The starting design was a 116-residue nanobody that sat along an exposed strand of its target, an RCK C-terminal domain-containing protein from Streptomyces, with its CDR2 side chains against the neighbouring helix.

Target sequence: MRIEVAAGDDDDLRSLHAWLRDEPDLRRTASYDLLERPPGPGEMGSAADALQLITENGWSAANFVLALVTWRQTRRREPSVTVRRGEVVVAISSGDETEIRRAIAMLEEEGDEQGQSL

Starting nanobody: QVQLVESGGGLVRTGGSLRLSCAASGSDDPIESFKWYRQAPGLQREWIATILSENAVLYASSVEGRFTGSRENEETVYLYLNNLEPEDTAVYYCEVTLEESGASYWGQGTQVTVSS

All structures and binding changes here were computed by a prediction model, not measured in the lab. Numbering is sequential along each chain and follows no antibody scheme.

The binder's Asn55, Val57, Tyr59 and Ser61 paired backbone to backbone with the target's Ser93, Ala91, Val89 and Glu87, respectively. Binder Leu52 and Leu58 covered Ala103 and Met106 on the target helix, and framework Glu64 formed a salt bridge with target Arg84.

The first step, N55R, replaced a CDR2 asparagine that hydrogen-bonded to Ser93 and Ser94 in a target loop. Judged against the start, the variant's predicted hold was far looser. It had no reliable placement on the target, possibly because a long side chain suited this bend in CDR2 poorly.

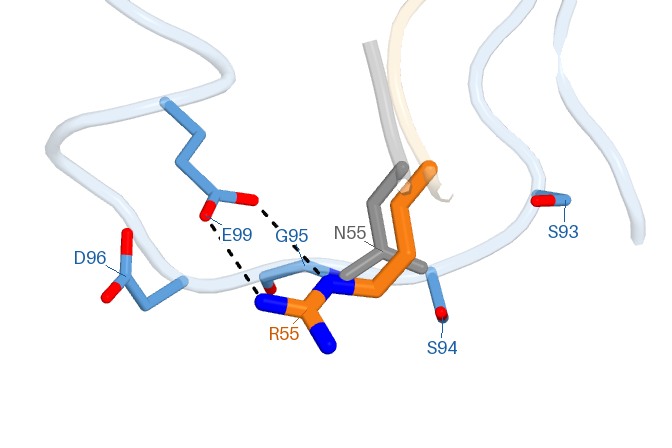
N55R near target Ser93, Ser94 and Glu99, with the old side chain gray, the new one orange and target residues blue. Each close-up shows one of several predicted models, with close polar atoms joined by dashes; the description keeps to bonds found in a majority of the models.

K35I changed a CDR1 lysine that had no consistent contact with the target. Predicted affinity was severely compromised. No dependable complex emerged, and the starting contacts did not explain why.

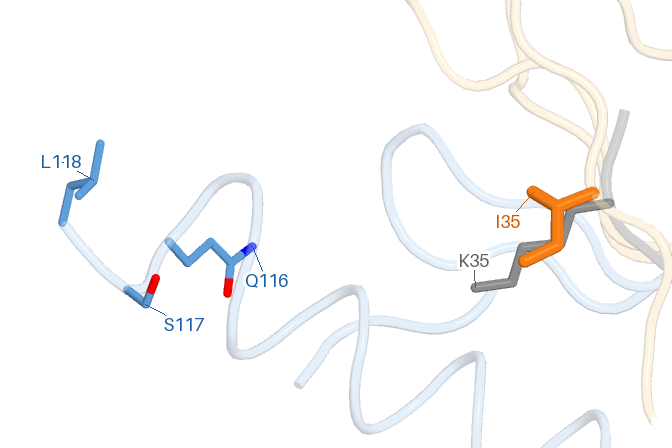
K35I beside target Gln116, Ser117 and Leu118.

L52D+L58P replaced both leucines over target Ala103 and Met106; the first also touched target Arg102, the second Val88 and Val90. The model flagged the pair as probably far looser than the start, and could not settle on a binding position. Charge on a hydrophobic patch or proline in a pairing strand could each have been responsible.

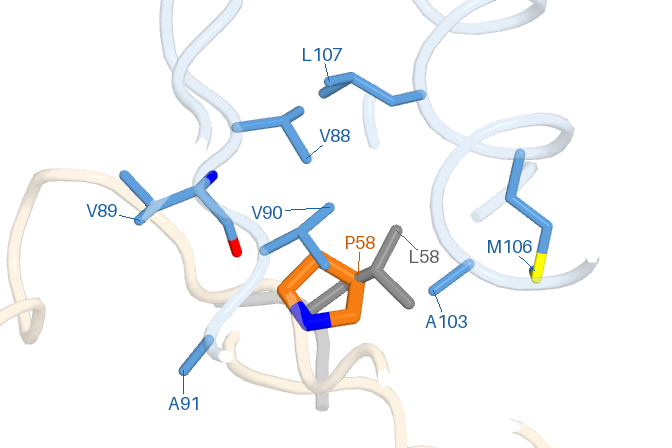
L58P overlaid on the earlier pose, with target Val88, Val90, Ala103 and Met106.

T50V+L52D combined the same aspartate with a substitution at CDR2 Thr50, which only grazed target Met106. When this was tried, modelled binding dropped sharply, leaving the pose uncertain. The recurring aspartate was the likelier cause, though it was not tested alone.

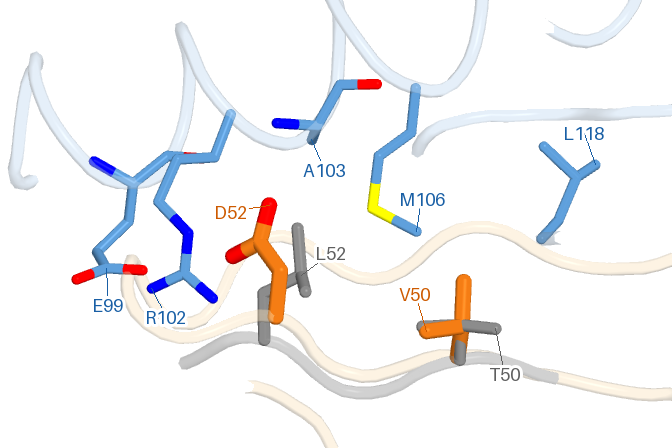
T50V+L52D overlaid on the earlier pose, with target Arg102, Ala103 and Met106.

E32L+V57A altered CDR1 Glu32 and CDR2 Val57, whose backbones bonded to target Arg102 and Ala91, respectively. The variant was expected to bind far less strongly, and had no clear docking position. Backbone bonds need not depend on the side chain, so the contacts offered little explanation.

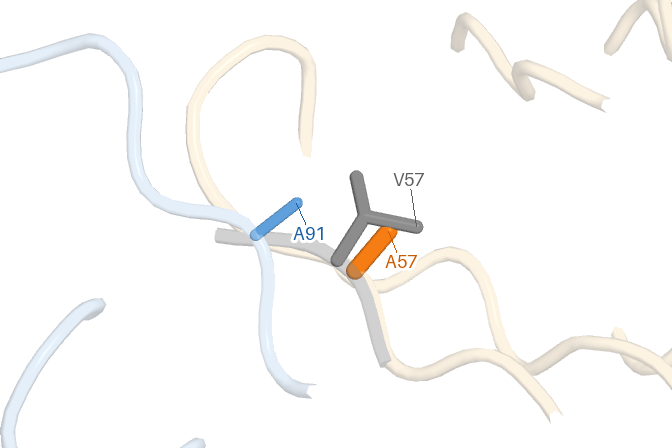
V57A beside target Ala91.

N55G removed the side chain lying against target Ser93 and Ser94. Compared with the start, the predicted hold was firmer, and this became the best design so far. The bonds to those serines gave way to bonds from the backbones of binder Ser53, Glu54 and Gly55 to target Glu99, which binder Leu52 now touched too. Glycine's conformational freedom probably let the loop turn toward the helix.

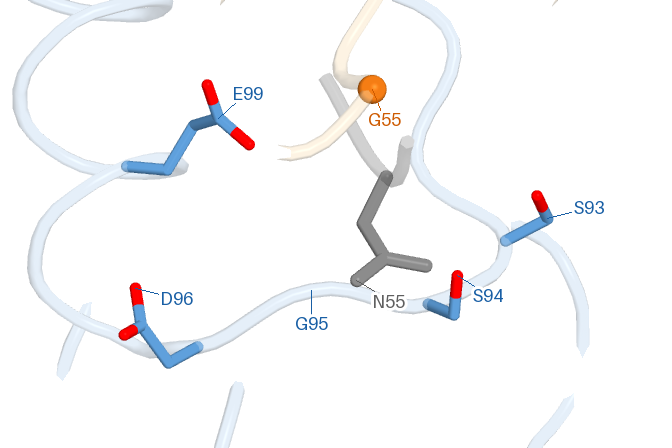
N55G with target Ser93, Ser94 and Glu99.

On that background, L58T replaced a leucine resting on target Val88, Val90 and Met106. Computed affinity was badly compromised, with no trustworthy pose. Threonine was probably too short and polar to span the hydrophobic surface between strand and helix.

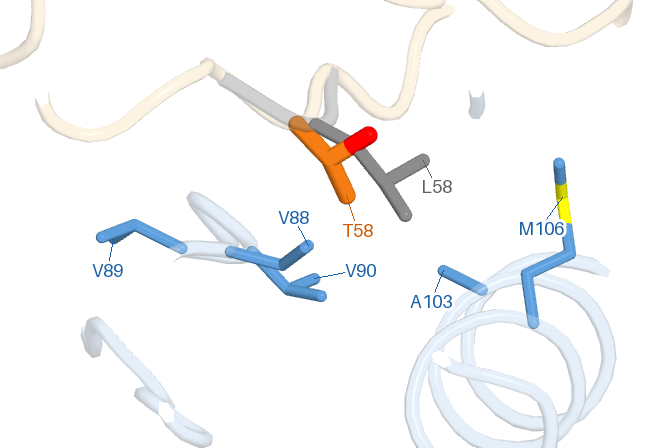
L58T overlaid on the earlier pose, with target Val88, Val90 and Met106.

L52I+Y59W changed the leucine against target Glu99, Arg102, Ala103 and Met106, and the CDR2 tyrosine that paired with target Val89 and leaned on Ala91. The prediction marked it as probably tighter than the best design so far, and both substitutions were carried forward with N55G. Ile52 kept the same partners, while Trp59 kept only the backbone pairing. Binder Thr50 settled onto target Met106 and binder Gly55 paired with target Ser93. Binder Ser53 now packed against target Glu99, although its backbone bond and Glu54's contacts there were lost. The loop may have seated better overall, but neither substitution could be credited alone.

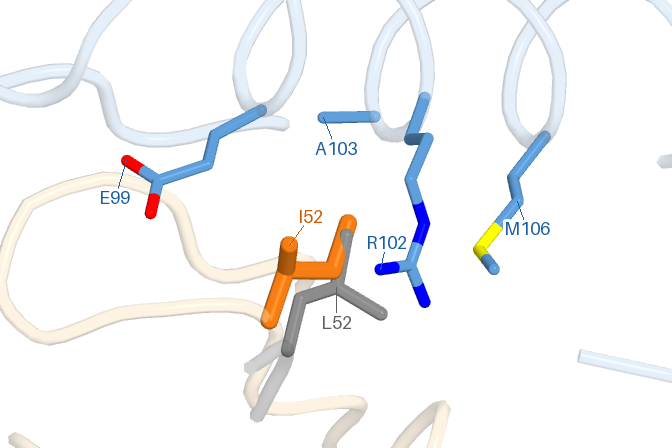
L52I with target Glu99, Arg102, Ala103 and Met106.

A56F enlarged a CDR2 alanine that lightly brushed target Ala91 and Glu99. Binding fell steeply, according to the model. No stable arrangement was found, suggesting that the ring did not fit between strand and helix.

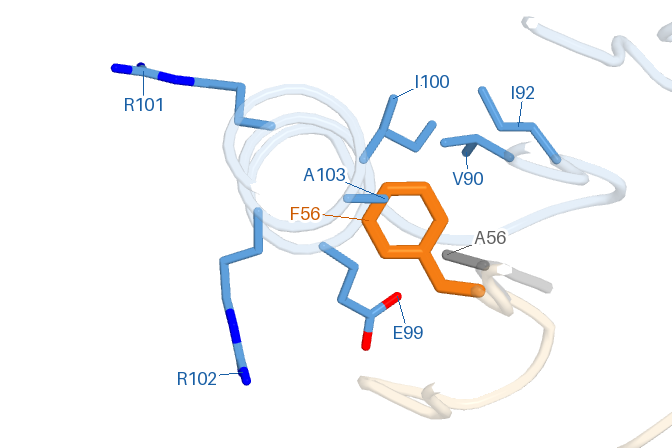
A56F overlaid on the earlier pose, with target Ile92, Glu99, Ile100 and Ala103.

I52F+S53A replaced the isoleucine on the target helix and the serine hydrogen-bonded to target Glu99. The variant was predicted to bind much less strongly and could not be placed with confidence. Crowding by the ring, loss of the hydroxyl, or both could account for that.

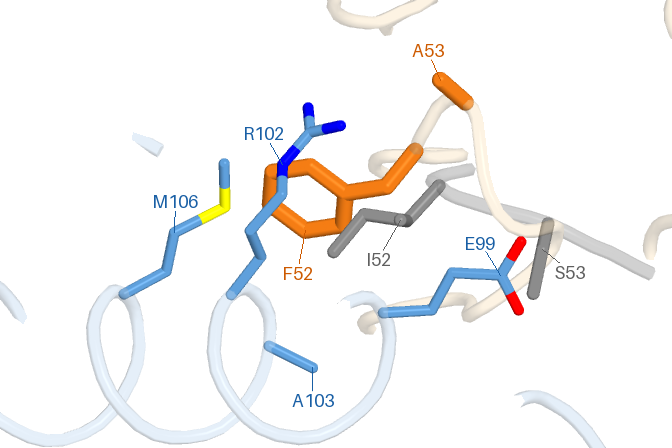
I52F+S53A overlaid on the earlier pose, with target Glu99, Arg102, Ala103 and Met106.

G55Q added a side chain to the glycine whose backbone now paired with target Ser93 and Ser94. Against the best design so far, its modelled hold was far looser. Gln55 still paired with Ser93 but merely rested on Ser94, and binder Thr50 lost its packing on target Met106. A side chain probably restricted the shape of the turn.

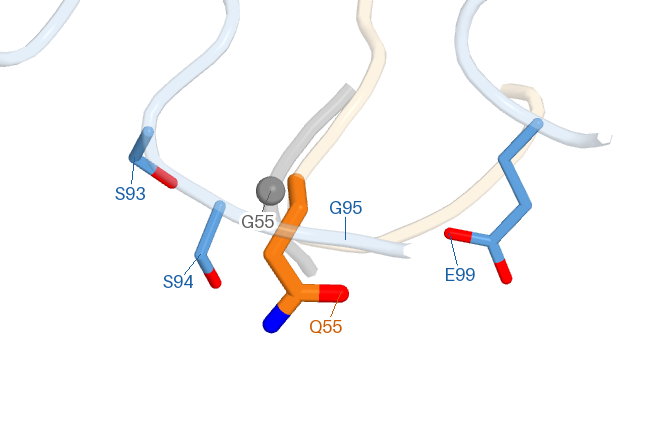
G55Q with target Ser93, Ser94 and Gly95.

A56S+L58Y changed the alanine near target Ala91 and Glu99, and the leucine on target Val90, Ala103 and Met106. Expected affinity was heavily compromised, and the binding position was unresolved. Both substitutions brought hydroxyls toward a largely nonpolar surface and tyrosine added bulk, so either might have done the harm.

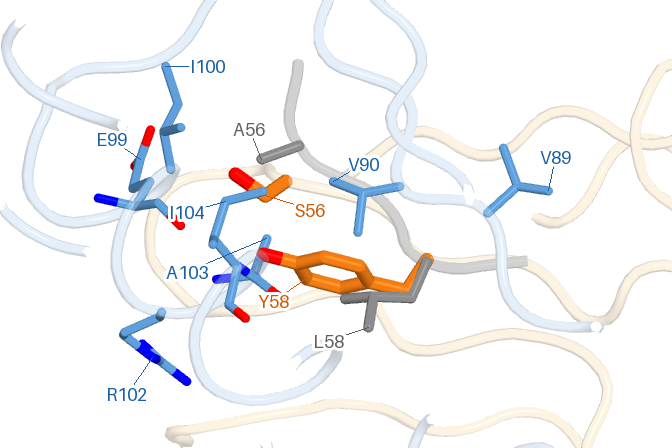
A56S+L58Y overlaid on the earlier pose, with target Val90, Glu99 and Ala103.

E32Y replaced the CDR1 glutamate whose backbone bonded to target Arg102. The model rated it probably indistinguishable from the best design so far, and it was not kept. Tyr32 lay against target Arg102 and Met106, and the binder's own Glu99 formed a salt bridge with that arginine. These gains may only have offset the lost backbone bond.

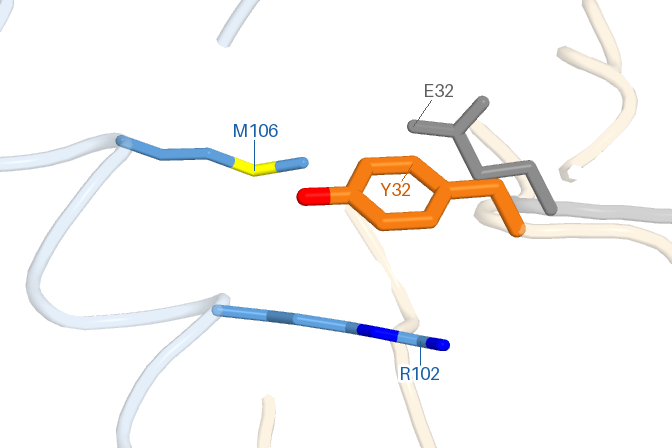
E32Y beside target Arg102 and Met106.

G55Y put a ring on the glycine paired with target Ser93 and Ser94. With it, computed binding dropped a long way. Like glutamine, tyrosine kept the Ser93 bond, traded the Ser94 bond for packing and cost binder Thr50 its contact with target Met106. The same pattern from such different side chains pointed to a backbone constraint.

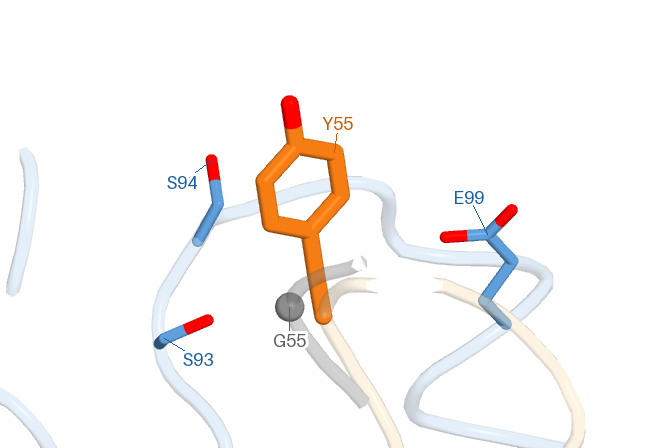
G55Y with target Ser93, Ser94 and Glu99.

A56V added two methyl groups to the alanine that skimmed target Ala91 and Glu99. The variant was expected to bind more strongly and became the best design so far. Val56 packed against Glu99 and Ile100 of the target helix, apparently filling a space that alanine left open and phenylalanine overfilled.

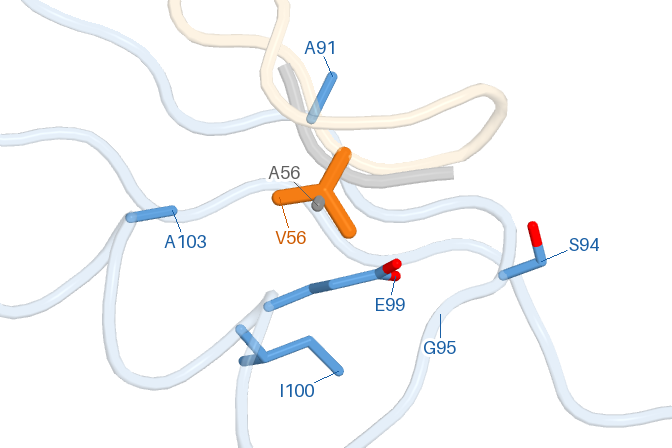
A56V with target Ala91, Glu99 and Ile100.

T50F+G55R changed the threonine that touched target Met106 and bonded to the backbone of target Leu118, along with the glycine paired with target Ser93 and Ser94. Its predicted hold was looser than that of the best design so far. Phe50 met target Arg102 and Met106, and binder Tyr37 reached target Leu118. Arg55 bonded to target Ser93, lay along Ser94 and Gly95, and formed a salt bridge with Glu99. However, the Ser94 pairing disappeared, as did the packing of binder Ser53 on target Glu99 and binder Val56 on target Ile100. The additions apparently did not repay the disturbed fit, though each substitution's share was unclear.

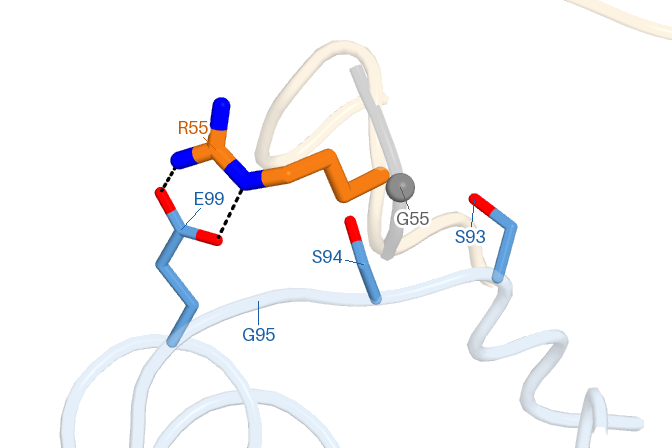
G55R with target Ser93, Ser94, Gly95 and Glu99.

G55H+V56Y replaced that same glycine and the valine against target Glu99 and Ile100. Modelled affinity was greatly compromised. His55 bonded to target Glu99, while Tyr56 contacted target Ile92, Glu99 and Ala103 and bonded to the Ser94 backbone. The nanobody shifted, its Thr50 leaving target Met106 and its Ile52 and Ser53 losing their packing on target Glu99. Making room for the larger residues probably displaced CDR2.

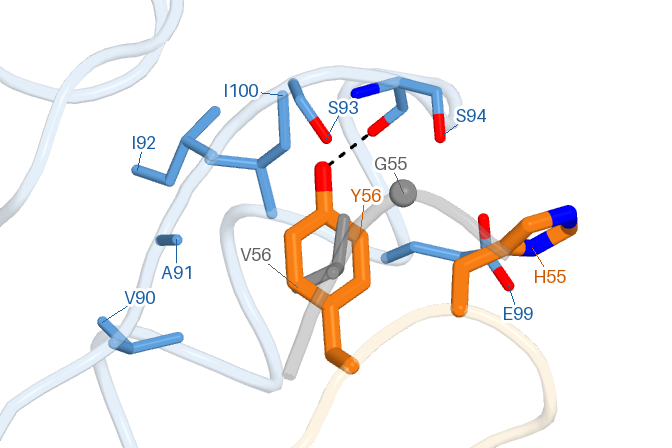
G55H+V56Y with target Ile92, Ser94, Glu99 and Ile100.

T50V swapped a hydroxyl for a methyl on the threonine contacting target Met106 and Leu118. It was predicted to be probably no tighter or looser than the best design so far, and was not adopted. Val50 packed on both residues, and binder Tyr37 took over hydrogen bonding to the Leu118 backbone, perhaps evening out the exchange. Although the background differed, this tolerance further implicated the aspartate in T50V+L52D.

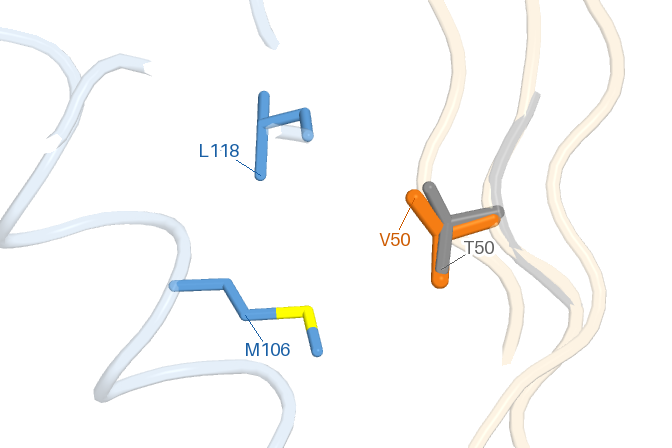
T50V beside target Met106 and Leu118.

V56Y alone replaced the valine lying on target Glu99 and Ile100. Binding fell sharply in the model, and no convincing pose remained. As with phenylalanine, the ring was probably too large for the site.

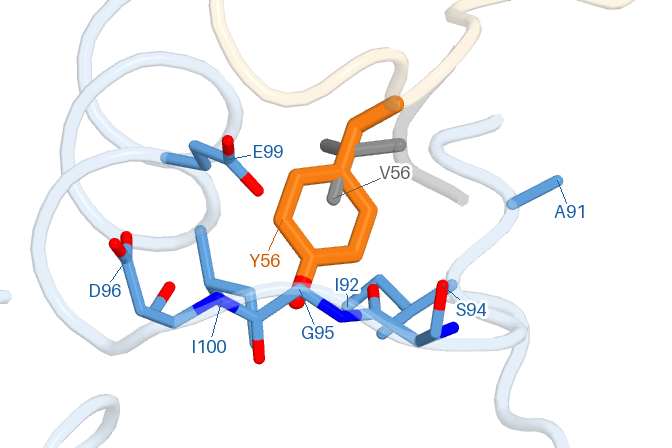
V56Y overlaid on the earlier pose, with target Ile92, Glu99 and Ile100.

The best design overall carried L52I+N55G+A56V+Y59W. It was predicted to bind far better than the start, with a confidently modelled interface.

Final nanobody: QVQLVESGGGLVRTGGSLRLSCAASGSDDPIESFKWYRQAPGLQREWIATIISEGVVLWASSVEGRFTGSRENEETVYLYLNNLEPEDTAVYYCEVTLEESGASYWGQGTQVTVSS

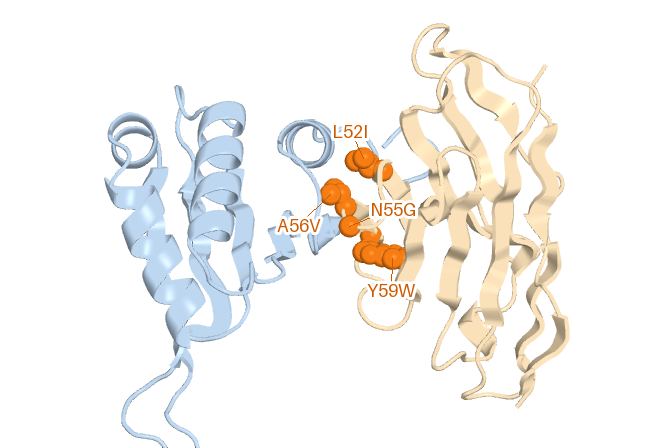
The final complex, with the target pale blue, the binder pale orange and side chains that differ from the start as orange spheres.

The predictions favored a binder that paired its backbone with the target's exposed strand and flanking loops, from Glu87 to Ser94, through binder positions 55, 57, 59 and 61. Glycine did best at 55, where every alternative fared worse. Facing the target helix, they favored aliphatic side chains of closely matched size: isoleucine or leucine at 52 over Ala103 and Met106, valine at 56 against Glu99 and Ile100, and leucine at 58 bridging Val90 and the helix. Ile52 and Trp59 were supported as improvements only as a pair.

Around that core, binder Ser53 bonded to target Glu99, binder Glu64 paired with target Arg84, and binder Lys35, Trp47 and Thr50 held the target's terminal Leu118. Tyrosine at binder position 32 and valine at 50 were tolerated without gain. The predictions argued against any side chain at 55, aromatic rings at 56, threonine at 58 and isoleucine at 35. From paired substitutions only, they also discouraged aspartate or phenylalanine at 52 and proline or tyrosine at 58.